Editing a nanobody against a DUF3820 family protein

The target, a DUF3820 family protein or one domain of it: MELHPDPRFLIDLVNARMPYGRFEGSWLTDLPVFYLEWFERQGWPSGKLGQQLATMYEIKINGLTRLLPPLIREHRQSSSGD

The starting binder, a nanobody of 125 residues: QVQLQESGGGLVQAGGSLRLSCAASGGTFRLYAMGWFRQAPGKEREFVAASLLSGVLTYYADSVRGRFTISRDNAKNTVYLEMNSLKPEDTAVYYCAASSRPGPIRRRLKEPDFWGQGTQVTVSS

Structure prediction before any mutation:
């Protein structure tokens, strides 16, 4: 298993928030598996959000969440109003 | 629905290089995995390389590690296999494969949902 040398997709992923629904405003990386499973059954949203949600689902079901903390620490742009 | 079209196969001398391409088209789809398998005459089809997580992760068979490079262009739904330092034992029909379902990585590597028609790669000694 090797990481792609351009981490831009993962950097965008760790900075993305859920734009609607029950978990609006939550980091996508914090979404619970049951919510991601619901999308998998109903169909992923189109576009980048759908790619991001599906990637988070795959990360979680494959036990790959360890990839995220270094990126979060180095790249997440925290809101000043948090 | 999903159609996979390979190109780039051919005859090359041992030690040479070749670049395969595979473009996916048709239907509304999300391809969680795209990759390459190969089958030599009289042998079972074997895994070569895969690109997962929208290109974030790559896997290689031990026999090609360090010589082959897989890459992916998500905007074009296209995966590439750059093959360097080719050996006669790399001679095979190379098949593009893709999965439109997420799931355990090992299952995706064994049970692709879609297959291309194959492209012949022949490495002469």
């Amino acid at each position: 298993m090797e990481l792609h040398p351009d981490p831009r997709f993962l950097i965008d992923l760790v900075n993305a928030r859920m734009p609607y629904g029950r978990f609006e405003g939550s980091w996508l990386t914090d979404l619970p598996v049951f919510y991601l499973e619901w999308f998998e059954r109903q169909g992923w949203p189109s576009g980048k959000l759908g790619q991001q949600l599906a990637t988070m689902y795959e990360i979680k079901i494959n036990g790959l969440t360890r990839l995220l903390p270094p990126l979060i620490r180095e790249h997440r742009q925290s809101s000043s109003g948090d | 629905q999903v159609q996979l079209q390979e190109s780039g196969g051919g005859l090359v001398q041992a030690g040479g290089s070749l670049r395969l391409s595979c473009a996916a088209s048709g239907g509304t789809f999300r391809l969680y995995a795209m990759g390459w398998f190969r089958q030599a005459p009289g042998k079972e089809r074997e895994f070569v390389a895969a690109s997962l997580l929208s290109g974030v992760l790559t896997y290689y068979a031990d026999s090609v590690r360090g010589r082959f490079t897989i890459s992916r262009d998500n905007a074009k739904n296209t995966v590439y296999l750059e093959m360097n330092s080719l050996k006669p034992e790399d001679t095979a029909v190379y098949y593009c494969a893709a999965s439109s379902r997420p799931g355990p990585i090992r299952r995706r590597l064994k049970e692709p949902d879609f297959w291309g028609q194959g492209t012949q790669v022949t490495v002469s000694s």

The site combined the target's N-terminal residues with a largely helical surface bearing F9, E40, Y57, E58 and N62, plus W44 in a loop. Of the nanobody's three binding loops, CDR1 began near target W44, CDR2 reached from target M1 to F9 and E58, and CDR3 lay by target E40, Y57 and N62. All structures and binding outcomes here were computed, not measured. Numbering is sequential along each chain, with no antibody scheme, and residues belong to the binder unless marked as the target's.

Step 1 made R30→K/L57→F/Y59→Q. In CDR1, R30 had rested against target W44 and Q51, while in CDR2, L57 touched target L3 and Y59 touched target M1. The variant was predicted to bind about as well as the start, which remained the running best. K30 met target W44 and A54, F57 spread over target L3, P5 and L67, and Q59 moved to target L3. Gains and losses may have cancelled.

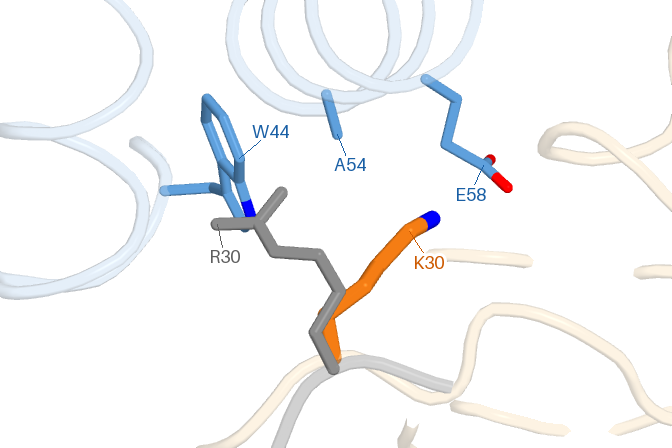
R30→K on superimposed binders, with the old side chain gray, the new one orange, and target W44, A54 and E58 blue. Dashes in these pictures mark polar contacts in a single prediction; the text follows the consensus of the predictions, so the two can differ.

Step 2 tried L57→D, placing a carboxylate where leucine had touched target L3. Predicted binding was worse, and the edit was dropped. No reliable pose emerged, but a charge beside a nonpolar side chain would plausibly be costly to strip of water.

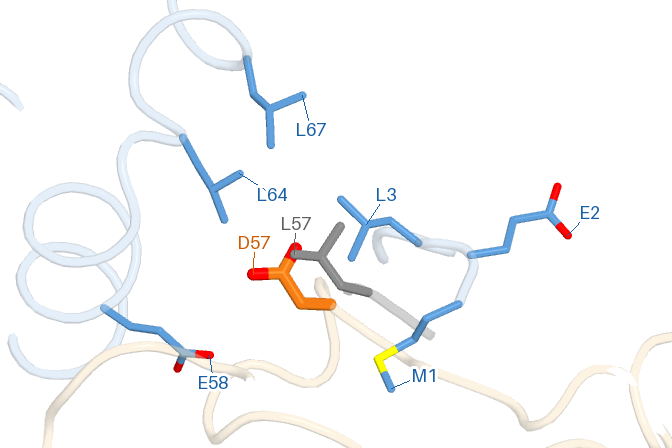
L57→D near target L3, E58, L64 and L67.

Step 3 changed the same neighbor of target L3 with L57→P. This variant was also predicted to bind worse and was set aside. Its placement was uncertain. Proline is nonpolar, but it reaches less far than leucine and restricts the backbone, either of which could have mattered.

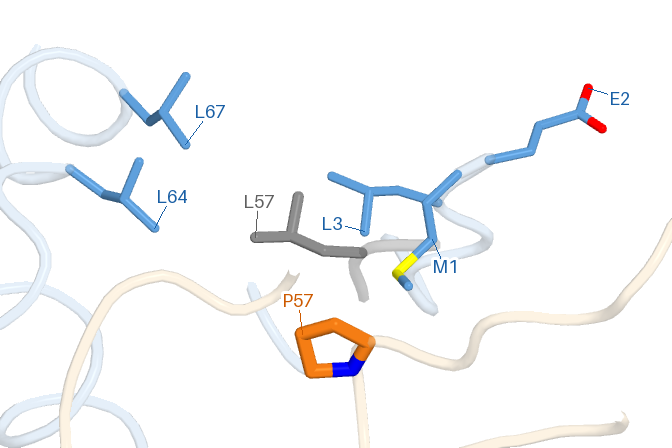
L57→P near target L3, L64 and L67.

Step 4, L57→S, offered target L3 a small polar side chain instead of leucine. It was predicted to bind worse, again without a dependable pose, so L57 stayed. Since aspartate, proline and serine all fell short, the simplest inference was that this position needed hydrophobic bulk.

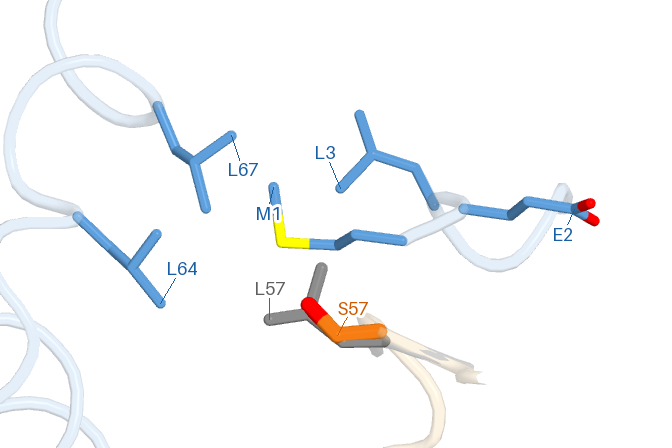
L57→S on superimposed binders, with target L3, L64 and L67.

Step 5 edited every loop with Y32→W/S54→T/P102→T. Y32 in CDR1 had hydrogen-bonded to target W44 and touched target E58, S54 in CDR2 had met target F9, and P102 in CDR3 had lain against target E40 and Y57. The combination was predicted to bind better and became the running best. W32 now contacted target Y57 and I61, T54 touched target A54 and hydrogen-bonded to target E58, and T102 met target I61. R30 left target W44 for a salt bridge with target E40. Covering the nonpolar target I61 and adding polar bonds may both have helped, but no single edit could be credited.

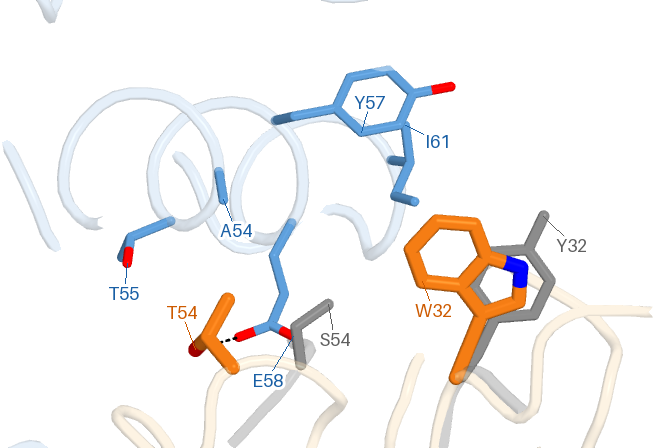
S54→T and Y32→W on superimposed binders, with target A54, T55, Y57, E58 and I61.

Step 6, I105→V, shortened a CDR3 residue that only grazed target N62 and L64. Predicted binding was better, and the edit was kept. V105 settled against both residues, and T54 gained contact with target T55. The smaller side chain perhaps let the loop sit closer.

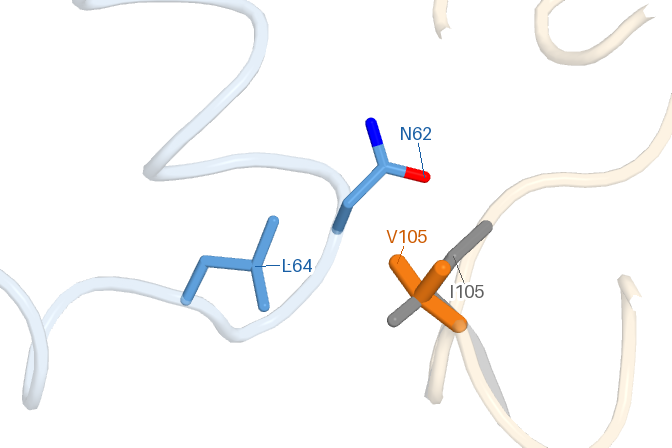
I105→V beside target N62 and L64.

Step 7 made V56→K in CDR2, where valine had shared a backbone hydrogen bond with target D6 and touched target F9, L10 and T55. This design was predicted to bind better and was carried forward. K56 retained only the backbone bond and the contact with target F9, so the contacts did not explain the gain. Attraction to the acidic target D6 was possible, although no salt bridge appeared in this model.

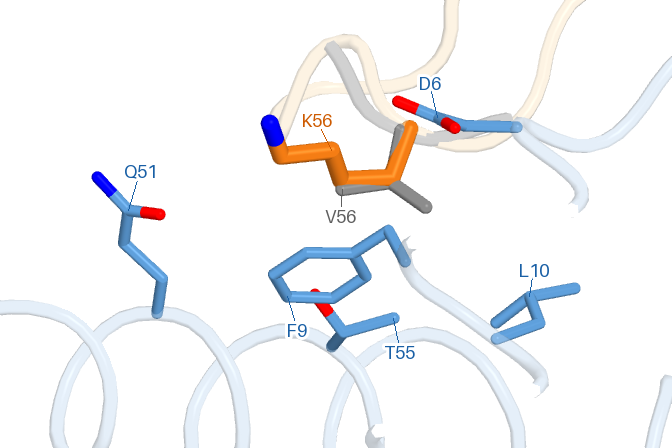
V56→K among target D6, F9, L10 and T55.

Step 8 combined W32→L/T54→D/K56→S. W32 had covered target Y57 and I61, T54 had engaged target A54 and E58, and K56 had met target D6 and F9. The variant was predicted to bind far worse and was discarded. It could not be placed with confidence. Aspartate may have repelled target E58, while the other edits removed bulk and a positive charge.

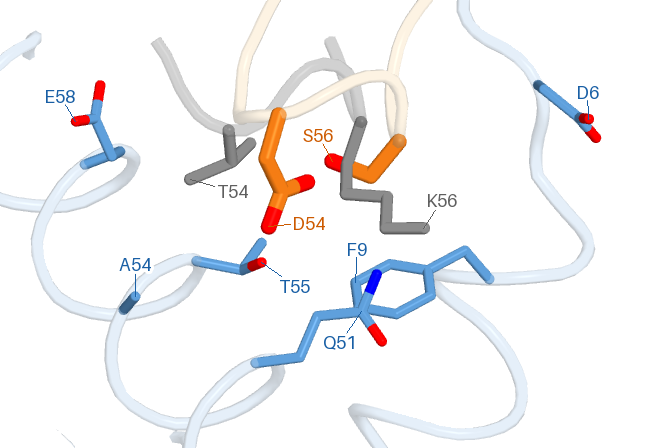
K56→S and T54→D with target D6, F9, A54 and E58.

Step 9 introduced L52→Y/L57→G/R108→L. Both CDR2 leucines had leaned on target E58, L57 also on target P5, and R108 in CDR3 had hydrogen-bonded to target N62. Binding was predicted to be far worse, leaving the running best unchanged. There was no trustworthy pose, but losing the L57 side chain fitted the earlier pattern, and tyrosine might have crowded position 52.

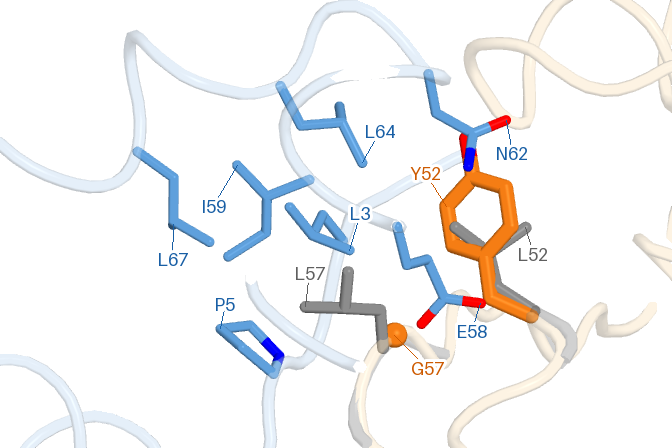
L57→G and L52→Y on superimposed binders, with target L3, P5, E58 and N62.

Step 10 tested W32→L/T54→S/P104→S. W32 had lain on target Y57 and I61 and T54 on target A54 and E58, while P104 in CDR3 just brushed target N62. The result was predicted to bind far worse and was not kept. S54 hydrogen-bonded to target T55 and E58, but L32 and S104 made no lasting contact, and L52 and L57 slipped off target E58 and P5, respectively. Losing the aromatic ring or the proline's stiffness could have loosened the fit.

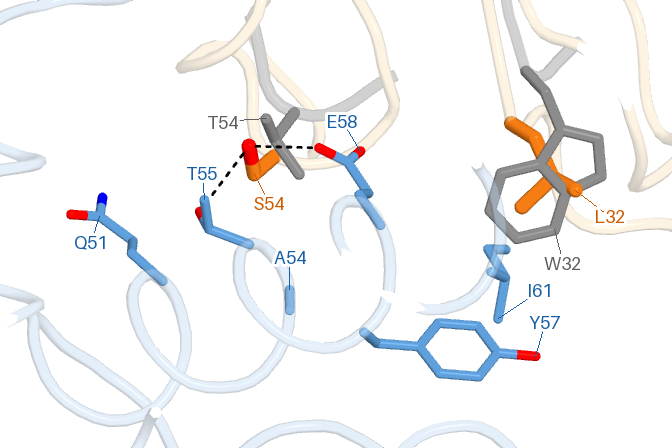
T54→S and W32→L with target T55, Y57, E58 and I61.

Step 11, V105→I, restored isoleucine where valine by now only skimmed target N62 and L64. It was predicted to bind worse, so valine stayed. I105 made a backbone hydrogen bond with target N62 and touched target L64. These contacts did not account for the loss, though it agreed with step 6.

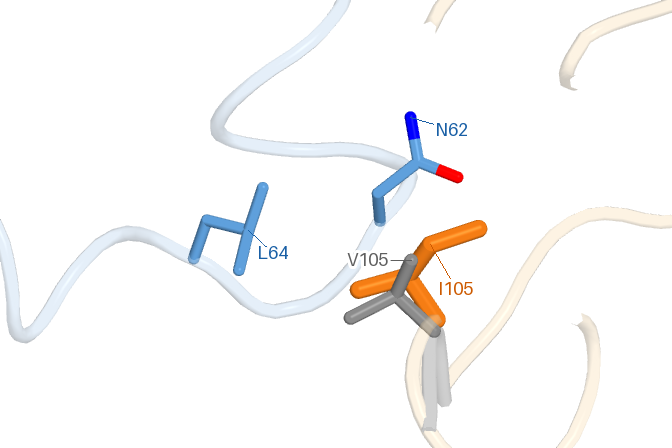
V105→I beside target N62 and L64.

Step 12 made L53→E/T58→D/L109→V. In CDR2, the L53 backbone had bonded to target E58, and T58 had bonded to the backbone of target H4 through both its own backbone and its hydroxyl. L109 in CDR3 had touched target M1. Predicted binding was far worse, and the edits were dropped. E53 put a negative charge near target E58, D58 kept only the backbone bond, and V109 still met target M1. Repulsion and the missing hydroxyl were likely contributors.

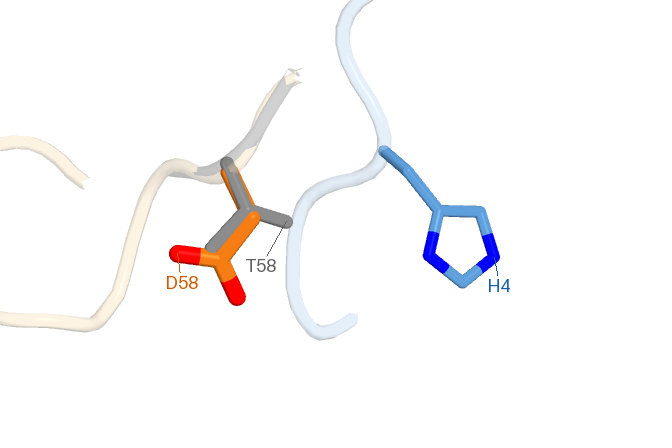
T58→D next to target H4.

Step 13 applied L57→G/Y59→W/R108→Y. L57 had contacted target P5 and E58, Y59 had covered target M1 and L3, and R108 had bonded to target N62. This variant was predicted to bind far worse and was rejected. With no clear pose to inspect, the emptied position 57 was again a suspect, though either new ring might also have interfered.

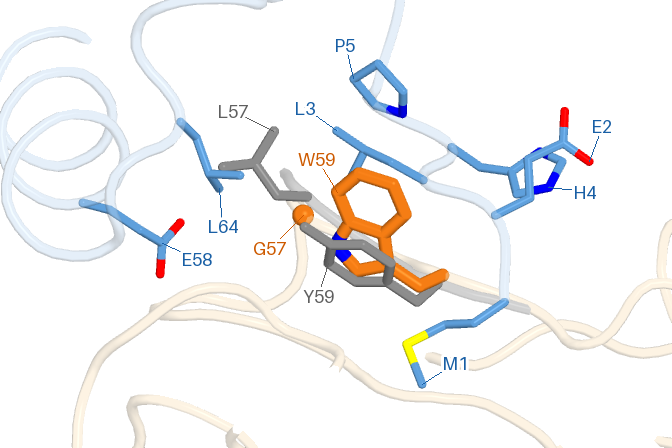
L57→G and Y59→W on superimposed binders, with target M1, L3, P5 and E58.

Step 14 brought together W32→Y/V105→I/R108→F. W32 had rested on target Y57 and I61, V105 had lightly touched target N62 and L64, and R108 had bonded to target N62. The design was predicted to bind better and became the running best. Y32 lay against target E40 and hydrogen-bonded to it, the I105 backbone bonded to target N62, and F108 had no consistent partner. R30 gained a bond to the backbone of target E40, and T54 shifted from target E58 to target Q51 and T55. Since V105→I alone had been unfavorable, the other edits probably outweighed it or changed its surroundings.

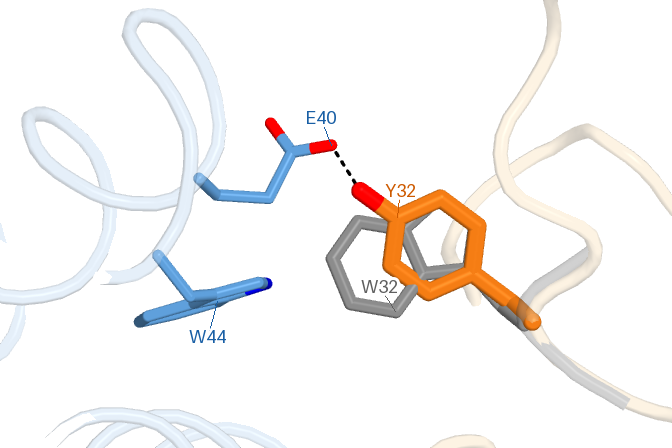
W32→Y on superimposed binders, with target E40 and W44.

Step 15 tried R30→L/L53→G/K56→G. R30 had formed a salt bridge with target E40, the L53 backbone had bonded to target E58, and K56, lying on target F9, by now had a salt bridge with target D6. Binding was predicted to be far worse, and nothing was carried forward. L30 had no stable contact, the glycines made only glancing ones, and Y32 lost target E40. Removing the charge pairs and making CDR2 more flexible were both plausible causes.

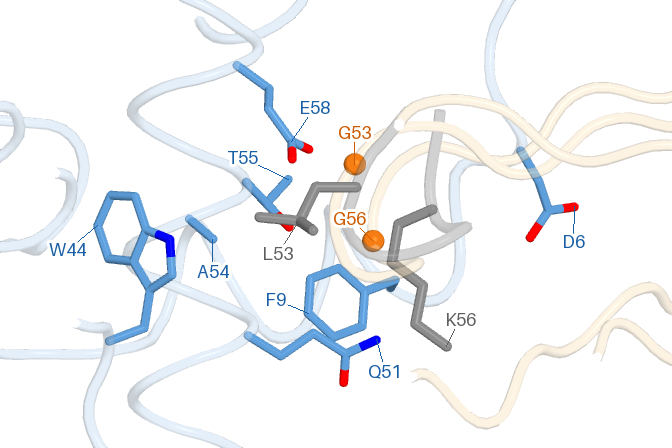
K56→G and L53→G with target D6, F9, T55 and E58.

Step 16 made L53→R/K56→L/I105→N. The old residues had bonded through their backbones to target E58, D6 and N62, respectively, with K56 adding its salt bridge. The variant was predicted to bind far worse, so the running best stood. R53 and L56 preserved their backbone bonds, but the salt bridge vanished, N105 found no steady partner, and Y32 again left target E40. Those losses apparently outweighed the hydrogen bonds T54 regained with target E58.

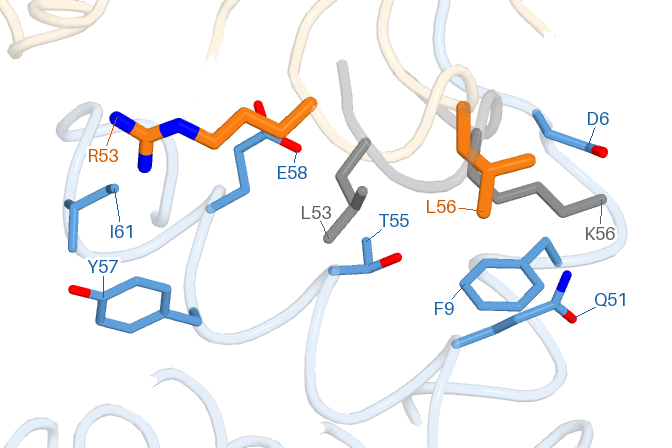
K56→L and L53→R with target D6, F9 and E58.

Step 17, T102→P, returned proline to a CDR3 position where threonine had hydrogen-bonded to target Y57. It was predicted to bind better and was kept. P102 sat against target Y57, while R30 regained contact with target W44 and Y32 hydrogen-bonded to that same tryptophan. Proline may have steadied CDR3 in a shape that also suited CDR1.

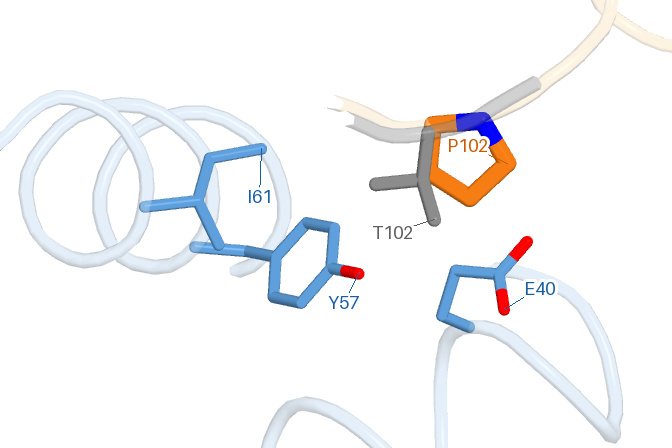
T102→P with target E40, Y57 and I61.

The design from step 17 was the best overall, with a confidently modelled interface, and was predicted to bind far better than the start. Positions 32, 102 and 105 had returned to their original residues, leaving S54→T/V56→K/R108→F as the net change.

The final sequence: QVQLQESGGGLVQAGGSLRLSCAASGGTFRLYAMGWFRQAPGKEREFVAASLLTGKLTYYADSVRGRFTISRDNAKNTVYLEMNSLKPEDTAVYYCAASSRPGPIRRFLKEPDFWGQGTQVTVSS

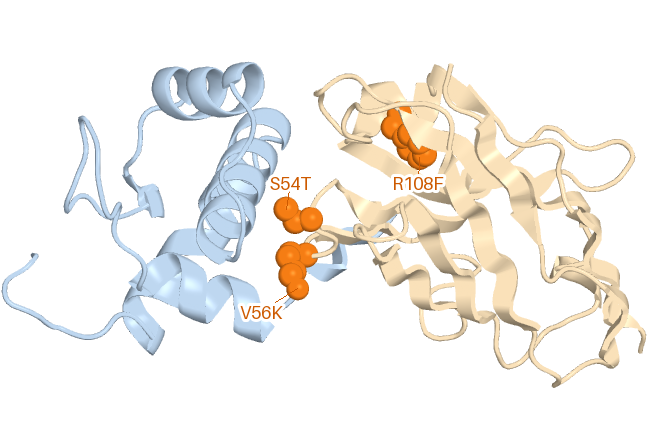
The final complex, with the target pale blue, the binder pale orange, and side chains that differ from the start as orange spheres.

The predictions favored a binder that ran CDR2 and the adjoining framework along the target's N-terminal strand. K56, T58 and Y60 paired backbone to backbone with target D6, H4 and E2, and the T58 hydroxyl reinforced the pairing. The clearest side-chain preference was for a large hydrophobic residue at 57, against target L3 and P5. Nearby, F47, Y59 and L109 covered target M1. Positive charge suited positions 56 and 65, opposite target D6 and E2, and threonine fitted at 54 beside target Q51, A54 and T55.

Across the rest of the site, the predictions favored proline at 102 against target Y57 and, on the evidence of combined edits only, an aromatic residue at 32, where tyrosine could bond to target E40 and W44. Position 105 took valine or isoleucine near target N62, with valine preferred in direct comparisons, while F108 was never shown to help by itself. The predictions argued most firmly against aspartate, proline or serine at 57. Less certainly, because the edits came in groups, they disfavored acidic residues at 53, 54 and 58, glycines at 53, 56 and 57, leucine at 32, and loss of the positive charges at 30 and 56.